Nanobody variants against the UPF0125 protein HN866_01360

The site on HN866_01360, a UPF0125 protein from a Gammaproteobacteria bacterium, posed a problem of mixed chemistry. A strand bearing hydrophobic side chains and lysine lay beside a helical region where leucines and valines mingled with asparagines. A binder had to cover greasy surface without leaving the polar groups among it short of partners. All structures and binding effects described here were computed, and none was measured.

Target sequence: MFDILFYYTDSDKIKSIVFKVKEGCTIHDFVLLNNLSVVIPKMNYNNYKIGVFGKIKKPDYIIKENDRLELYSPITIDPKIRRKNIATSR

Starting nanobody: QVQLQESGGGLVQAGGSLRLSCAASGSTSSINSTGWYRQAPGKQRELVAVISKMVIYDADSVKGRFTISRDNAKNTVYLQMDSLRPEDTAVYYCNARVIRRGVIDYWGQGTQVTVSS

In silico complex, binder last:
Amino acid sequence: MFDILFYYTDSDKIKSIVFKVKEGCTIHDFVLLNNLSVVIPKMNYNNYKIGVFGKIKKPDYIIKENDRLELYSPITIDPKIRRKNIATSR
Amino acid sequence: QVQLQESGGGLVQAGGSLRLSCAASGSTSSINSTGWYRQAPGKQRELVAVISKMVIYDADSVKGRFTISRDNAKNTVYLQMDSLRPEDTAVYYCNARVIRRGVIDYWGQGTQVTVSS
Repeated sequence: MFDILFYYTDSDKIKSIVFKVKEGCTIHDFVLLNNLSVVIPKMNYNNYKIGVFGKIKKPDYIIKENDRLELYSPITIDPKIRRKNIATSR
Repeated sequence: QVQLQESGGGLVQAGGSLRLSCAASGSTSSINSTGWYRQAPGKQRELVAVISKMVIYDADSVKGRFTISRDNAKNTVYLQMDSLRPEDTAVYYCNARVIRRGVIDYWGQGTQVTVSS
């Protein structure tokens, strides 16, 4: 197993998490095997994009040692933005 | 359809070790991940560690001291807790998460860990 760094935005703050992954782990395995949903329950696991060093990768991309993974929105809407959107979209 | 039974808690002096066990029964092949949470009195429940087929996570507060592991033949997940500190005192809960059309969490009843100085 090797360490990877995973970045995501929570309430407009950038957060990072270290995971240990097995060699051969794909992005699909990483997300689907439920570690991410336990650690980041607010993420929309039906509509997400994962980047590596700033480039979007397909779910079958094999994660490599020293990869930096990044979660790309639009999974969580800021509560302030959500309240404005609800008021205008009624 | 998953039942979880924790064991291995108890009273231990600071610097000591404990091994918690979480034995799963029922529809265990449907489990996507198994994890340990803890809750100290007056505090929120916090994630300690989680293990799935390909991935392990442990919280910064326990990194290097606690090790999560799995014995697939016994359907049991372990938390090896070394270099215990008084701030590790809490009820430790096992969780199993199943993902199908939604997320279903199964919880054990908890096991008390008390670390004395």

Residues were numbered sequentially along each chain, not by an antibody scheme. Every mutation was in the nanobody, and each variant was made from and compared with the template, meaning the best design up to that point.

1. Ser33Asn + Ile51Pro was expected to hurt binding greatly. In the template, CDR1 Ser33 hydrogen-bonded to target Asn34, while CDR2 Ile51 only grazed target Asn35. The variant could not be placed reliably on the target. Proline removes a backbone NH and may have distorted the start of CDR2, although the longer Asn33 could also have been responsible.

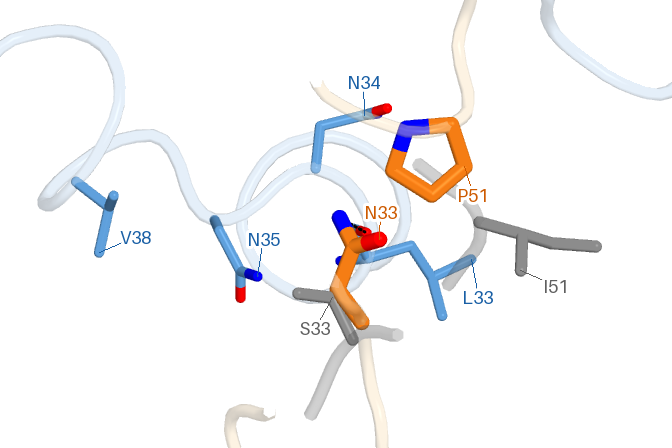
Ser33Asn + Ile51Pro beside target Leu33, Asn34, Asn35 and Val38, with old side chains gray, new ones orange and target residues blue. The close-ups each come from a single predicted structure, whose polar contacts are dashed; the text follows the consensus of the predictions, so the two can differ.

2. Val50Leu + Ile56Val was expected to hurt badly. In CDR2, Val50 had rested against target Asn35 and Val38, and Ile56 had touched target Met1 while pairing its backbone with target Lys20. Both mutations kept hydrophobic character, yet no dependable binding mode emerged, suggesting that side-chain shape mattered at one or both positions.

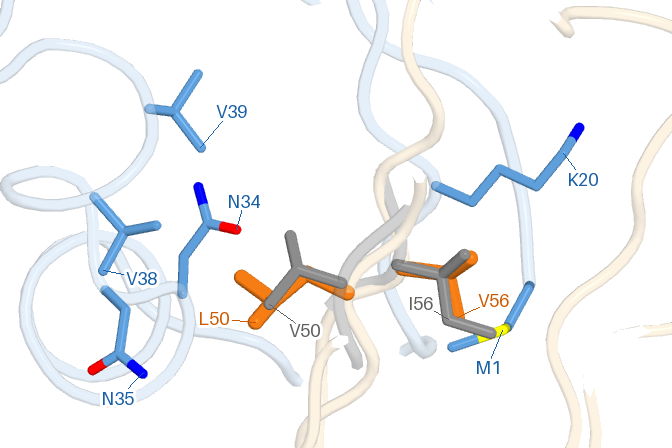
Val50Leu + Ile56Val with target Met1, Lys20, Asn35 and Val38.

3. With Val50Ile + Val55Ile, the expected harm was large. CDR2 Val55 had nestled among target Phe19, Val21, Phe30 and Asn35, between strand and helix. Each mutation added just one carbon, which a snug interface may have had no room for, but the variant's placement was too uncertain to locate any clash.

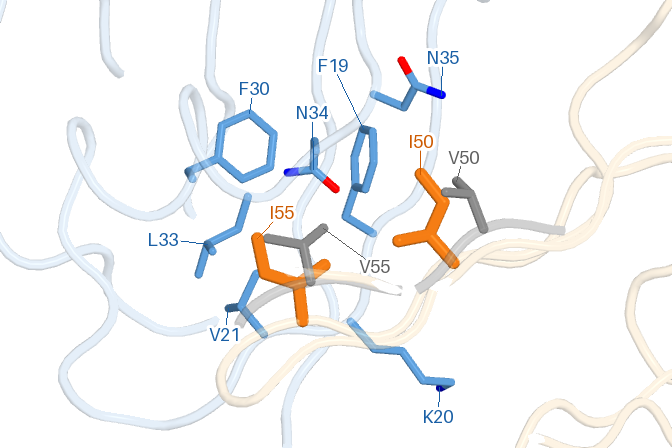
Val50Ile + Val55Ile with target Phe19, Val21, Phe30 and Asn35.

4. Asn32Phe + Val55Ile + Ile56Val was also expected to hurt severely. CDR1 Asn32 had only brushed target Leu32, Leu33 and Asn34, and an aromatic ring there brought no credible complex. The other mutations reshaped adjacent residues lying along the target strand, so the cause could not be singled out.

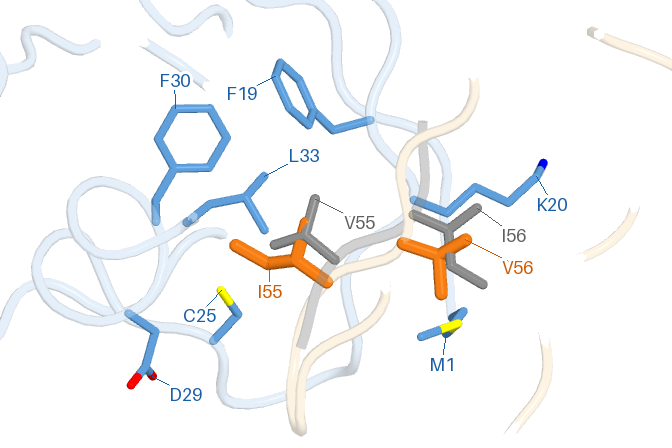
Val55Ile + Ile56Val near target Met1, Phe19, Lys20 and Phe30.

5. Ser52Thr + Val55Ala was expected to hurt a great deal. CDR2 Ser52 had sat against target Leu33, where threonine would add a branch, and alanine would withdraw much of Val55's contact with target Phe19, Val21 and Phe30. Crowding or a cavity were both plausible, but the model settled on no clear arrangement.

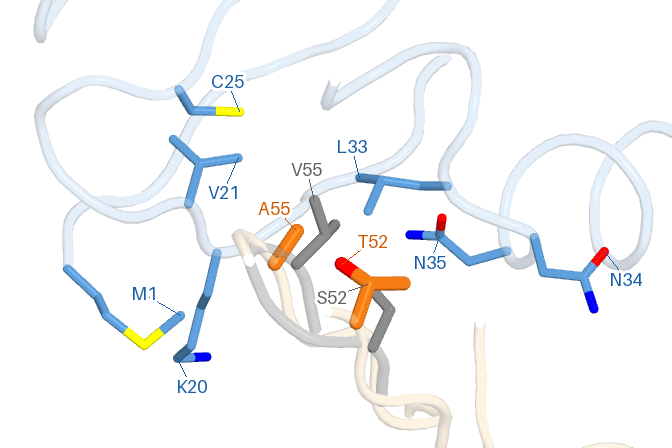
Ser52Thr + Val55Ala near target Val21, Leu33 and Asn35.

6. For Val55Tyr + Ile56Asp + Arg97His, the expectation was a major loss of binding. The mutations put a bulky ring in valine's niche, set a charge beside target Met1 and shortened CDR3 Arg97, which had reached the backbone of target Ser37. Any of these might have explained why the variant found no consistent position.

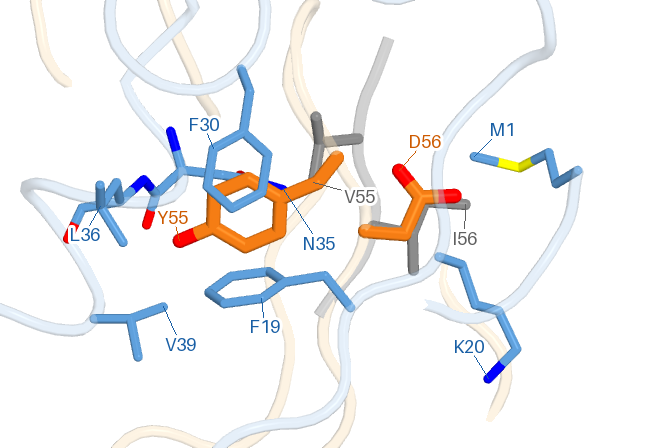
Val55Tyr + Ile56Asp, laid onto the template's pose, with target Met1, Phe19, Lys20 and Phe30.

7. Ser33Thr + Val50Thr + Tyr57Phe was expected to help, and became the template. Thr33 hydrogen-bonded to the backbone of target Asn34 and leaned on target Asn35. Thr50 barely reached target Val38, giving up valine's closer contacts. CDR2 Phe57 kept tyrosine's place against target Ile17, Phe19 and Val39, a greasy patch that plausibly suited a ring without a hydroxyl. The gain belonged to the mutations as a group.

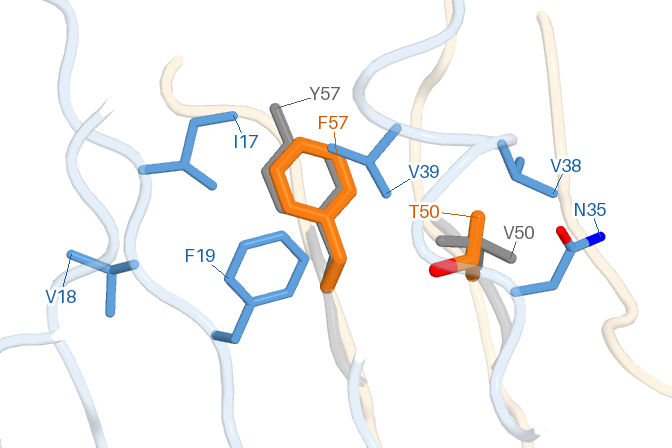
Val50Thr + Tyr57Phe with target Ile17, Phe19, Asn35, Val38 and Val39.

8. Asp58Phe + Arg97Thr was expected to help further and was carried forward. CDR2 Asp58 had formed a salt bridge with target Lys20 in the starting design, but had no stable partner in the current template. Phe58 lay against that lysine, whose long carbon chain can support a ring. Thr97 retained contact with target Asn35 while losing arginine's contact with target Val38 and its hydrogen bond to target Ser37. Neither charge appeared essential.

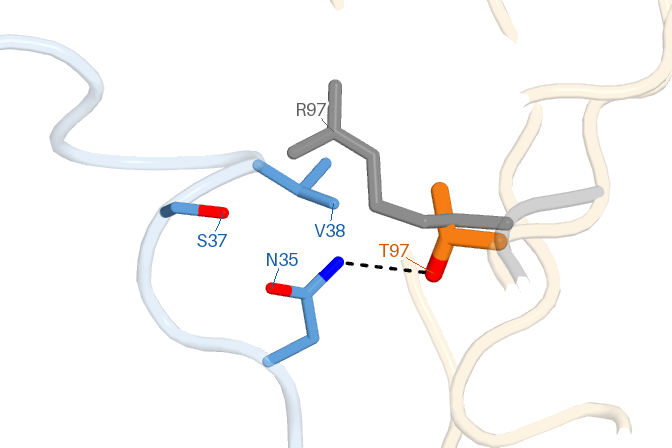
Arg97Thr beside target Asn35, Ser37 and Val38.

9. Thr50Ser + Ser52Gly was expected to hurt considerably. Ser52 by now rested on target Asn34 and hydrogen-bonded to it, whereas Gly52 merely skimmed target Leu33. Ser50 traded faint contact with target Val38 and Val39 for faint contact with target Asn34. The nanobody's Asn32 also lost its bond to the backbone of target Leu33. Trimming these side chains apparently loosened the polar attachment to the helix.

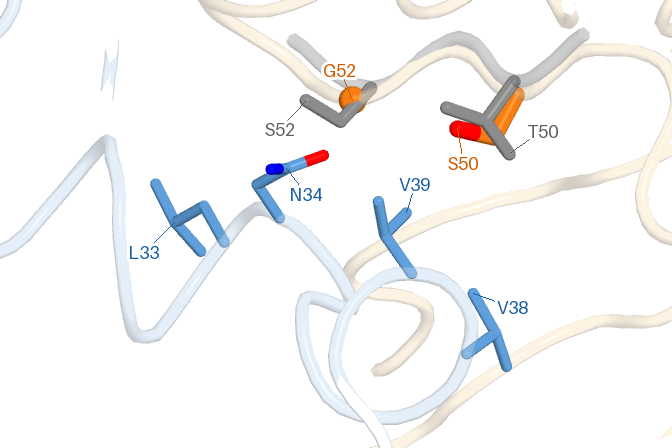
Thr50Ser + Ser52Gly with target Leu33, Asn34, Val38 and Val39.

10. Thr97Leu + Val103Thr was expected to hurt. Leu97 met target Asn35 much as threonine had, and CDR3 position 103 remained only lightly engaged. The clearer change lay elsewhere, as the nanobody's Ser52 lost both its hydrogen bond and its close contact with target Asn34. The CDR3 mutations may therefore have disturbed the seating of CDR2.

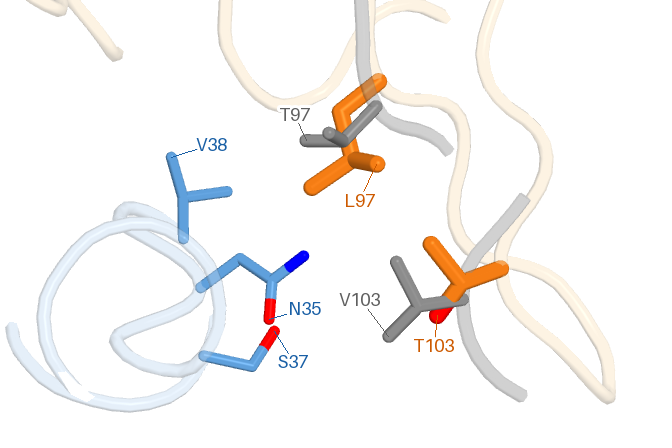
Thr97Leu + Val103Thr near target Asn35, Ser37 and Val38.

11. Thr33Ser + Lys53Glu + Met54Tyr was expected to hurt heavily. CDR2 Met54 had paired its backbone with target Lys22 and spread over target Gly24, Cys25 and Asp29, a contour that a rigid ring might follow poorly. Lys53 had hardly met target Lys22, and Ser33 restored the starting residue. Although glutamate offered that lysine an opposite charge, no trustworthy complex resulted.

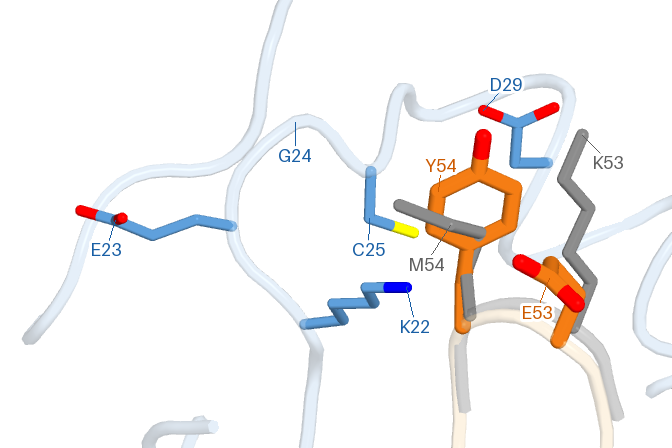
Lys53Glu + Met54Tyr with target Lys22, Gly24, Cys25 and Asp29.

12. A steep loss was expected from Thr33Met + Val55Thr. Methionine lacked the hydroxyl of Thr33, which had bonded to the backbone of target Asn34. Threonine kept Val55's shape but brought a polar group toward target Phe19, Val21 and Phe30. Either mismatch could have left the binding mode unresolved.

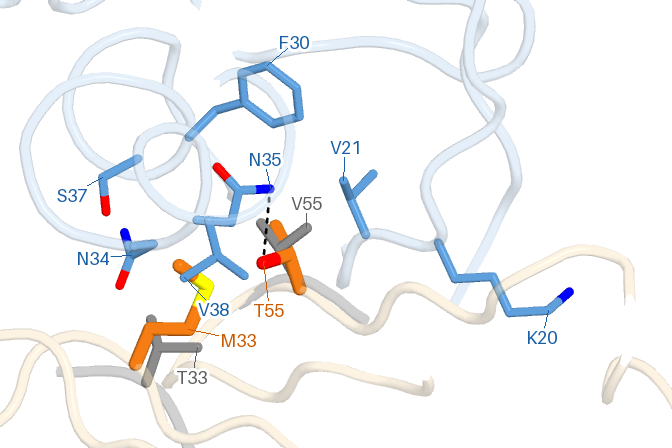
Thr33Met + Val55Thr near target Val21, Phe30 and Asn34.

13. Thr33Val + Ser52Tyr was expected to hurt markedly. Both original residues had hydrogen-bonded to target Asn34. Valine had no hydroxyl, and tyrosine held its own much farther from the backbone. The variant docked inconclusively, consistent with a need for small polar side chains around this asparagine.

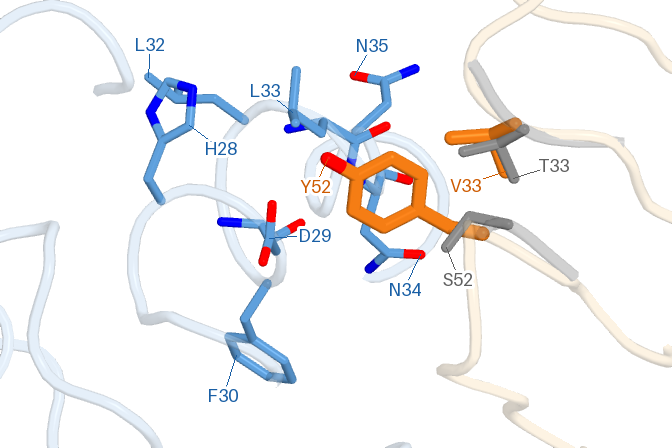
Thr33Val + Ser52Tyr, laid onto the template's pose, near target Leu33, Asn34 and Asn35.

14. Thr50Ser + Phe57Asp + Thr97Ile was expected to hurt substantially, and its position on the target remained uncertain. Thr50 had made only light contacts, and Thr97 had touched target Asn35. The likeliest liability, though not an isolated one, was aspartate replacing the ring that had covered target Ile17, Phe19 and Val39, which offered a charge no partner.

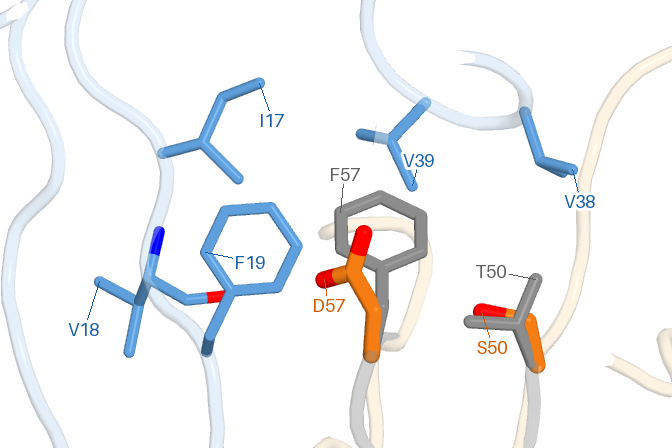
Thr50Ser + Phe57Asp, laid onto the template's pose, with target Ile17, Phe19, Val38 and Val39.

15. The expected harm from Thr33Tyr + Phe57Tyr was large. No firm model of the complex emerged. Tyr57 had fitted against target Ile17, Phe19 and Val39 in the starting design, so suspicion fell more on Tyr33, a large ring where a small residue had bonded to the backbone of target Asn34.

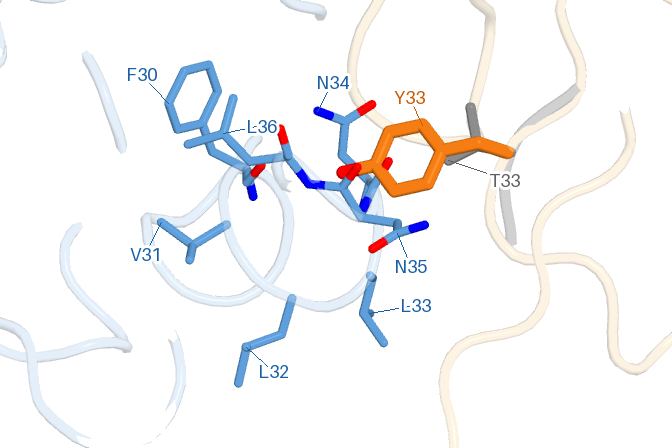
Thr33Tyr, laid onto the template's pose, near target Leu33, Asn34 and Asn35.

16. Thr50Asp + Val55Ala + Ile56Val was expected to hurt greatly. It introduced a charge near target Val38 and Val39 and shrank the side chains facing target Phe19, Val21, Phe30 and Met1. Reduced hydrophobic contact and a poorly solvated carboxylate were possible causes, but there was no reliable structure in which to check them.

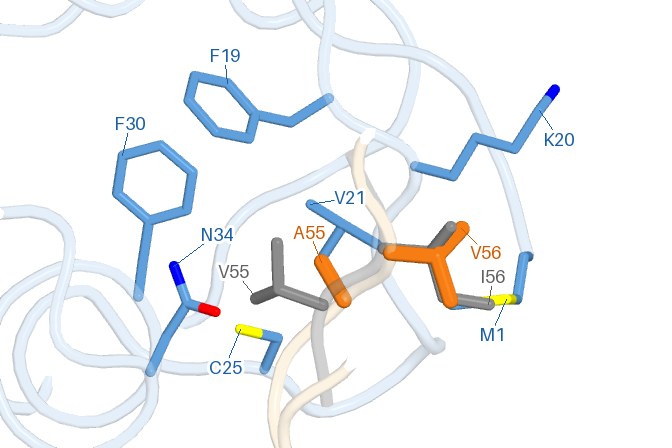
Val55Ala + Ile56Val, laid onto the template's pose, with target Met1, Phe19, Val21 and Phe30.

17. Met54His + Phe57Met was expected to hurt badly, with no convincing placement on the target. A polar ring replaced the flexible chain lying over target Lys22, Gly24 and Cys25, while a flexible chain replaced the ring against target Ile17, Phe19 and Val39. Each surface may have preferred its original partner, though the mutations were not tested apart.

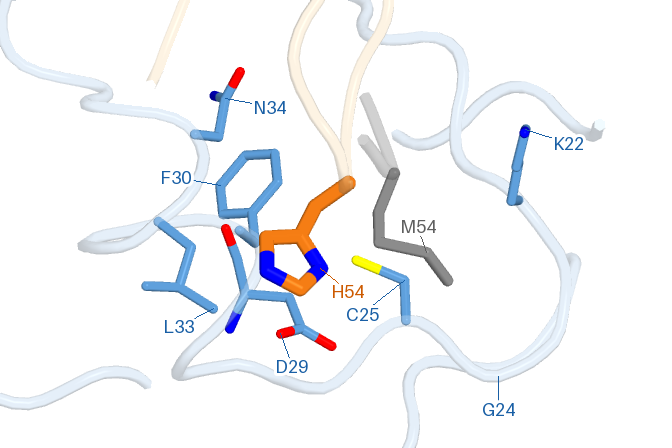
Met54His, laid onto the template's pose, with target Lys22, Gly24, Cys25 and Asp29.

18. Phe58Leu + Val103Tyr was expected to help and replaced the template. Val103 had scarcely reached target Asn35 and Ser37, whereas Tyr103 lay against Asn35 and hydrogen-bonded to the backbone of target Leu32. Leu58 gave up the contact with target Lys20. Elsewhere in the nanobody, Ile99 moved from target Asn35 to target Leu33, and Asn32 lost its bond to that leucine's backbone. Tyrosine's reach offered the most visible explanation for the gain, without proving its share.

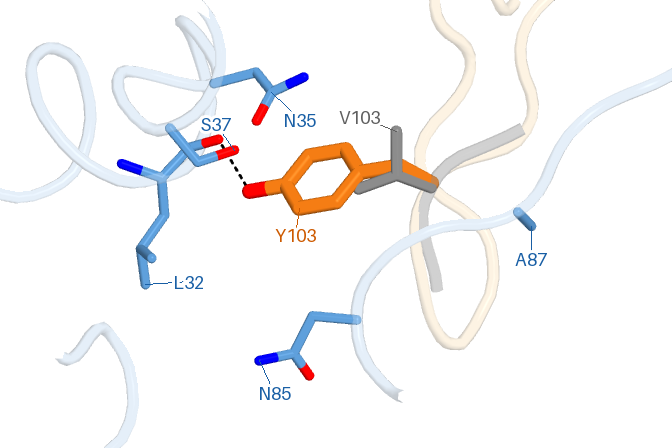
Val103Tyr, with the old binder laid onto the new pose, beside target Leu32, Asn35 and Ser37.

19. Val55Ile + Gly102Arg + Tyr103Ile was expected to hurt severely. Ile103 lost the bond to target Leu32, and CDR3 Arg102, like glycine, found no lasting partner. Ile55 kept valine's neighbors and added target Leu33, but the nanobody shifted. Its Ser52 and Met54 gained contacts with that leucine, including a hydrogen bond from Ser52, while Thr33 and Ser52 both lost their bonds to target Asn34. The new contacts apparently did not compensate.

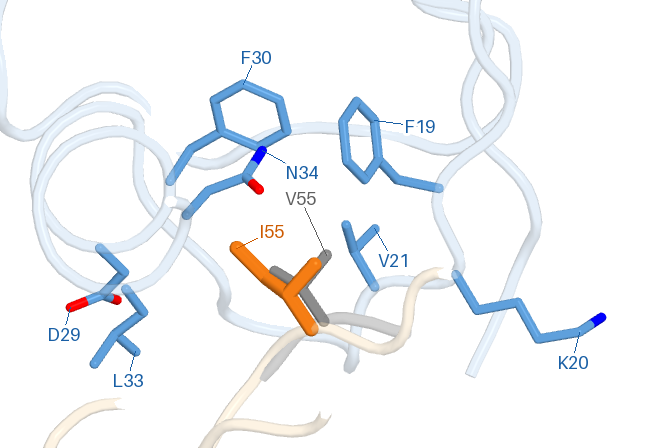
Val55Ile among target Phe19, Val21, Phe30, Leu33 and Asn34.

Variant 18 was the best design overall, with a confidently modelled interface and far better predicted binding than the start. It carried Ser33Thr + Val50Thr + Tyr57Phe + Asp58Leu + Arg97Thr + Val103Tyr.

Final nanobody: QVQLQESGGGLVQAGGSLRLSCAASGSTSSINTTGWYRQAPGKQRELVATISKMVIFLADSVKGRFTISRDNAKNTVYLQMDSLRPEDTAVYYCNATVIRRGYIDYWGQGTQVTVSS

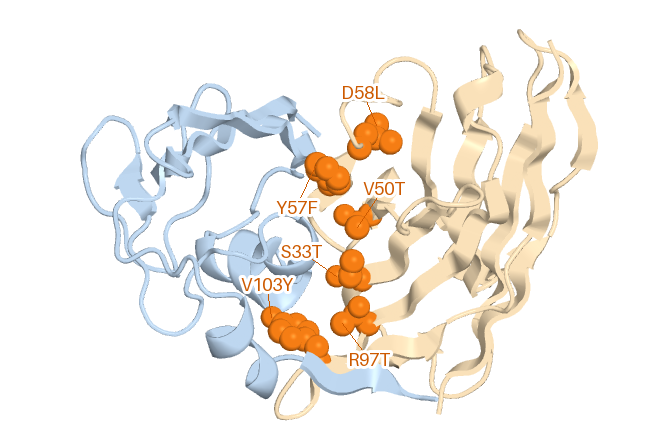
The final complex, with the target pale blue, the nanobody pale orange and side chains differing from the start as orange spheres.

The predictions favored a CDR2 that ran along the target strand, with the backbones of Met54 and Ile56 bonded to target Lys22 and Lys20. Its side chains were hydrophobic and closely fitted: flexible Met54 over the target loop, compact Val55 against target Phe19, Val21 and Phe30, Ile56 by target Met1, and aromatic Phe57 on target Ile17, Phe19 and Val39. Framework Leu47 covered target Val38 and Val39.

At the helix, the predictions favored small hydroxyl-bearing residues, Thr33 and Ser52, bonded to target Asn34. CDR3 added hydrophobic Ile99 against target Leu33 and a long Tyr103 that reached the backbone of target Leu32. Charges at nanobody positions 58 and 97 were dispensable.

The changes to avoid were bulk or a missing hydroxyl at nanobody positions 33 and 52, charge against the greasy patches, and alterations at positions 54 to 56, where even conservative replacements appeared only in much poorer variants. Since mutations always came in combination, these were patterns across variants and not verdicts on single residues.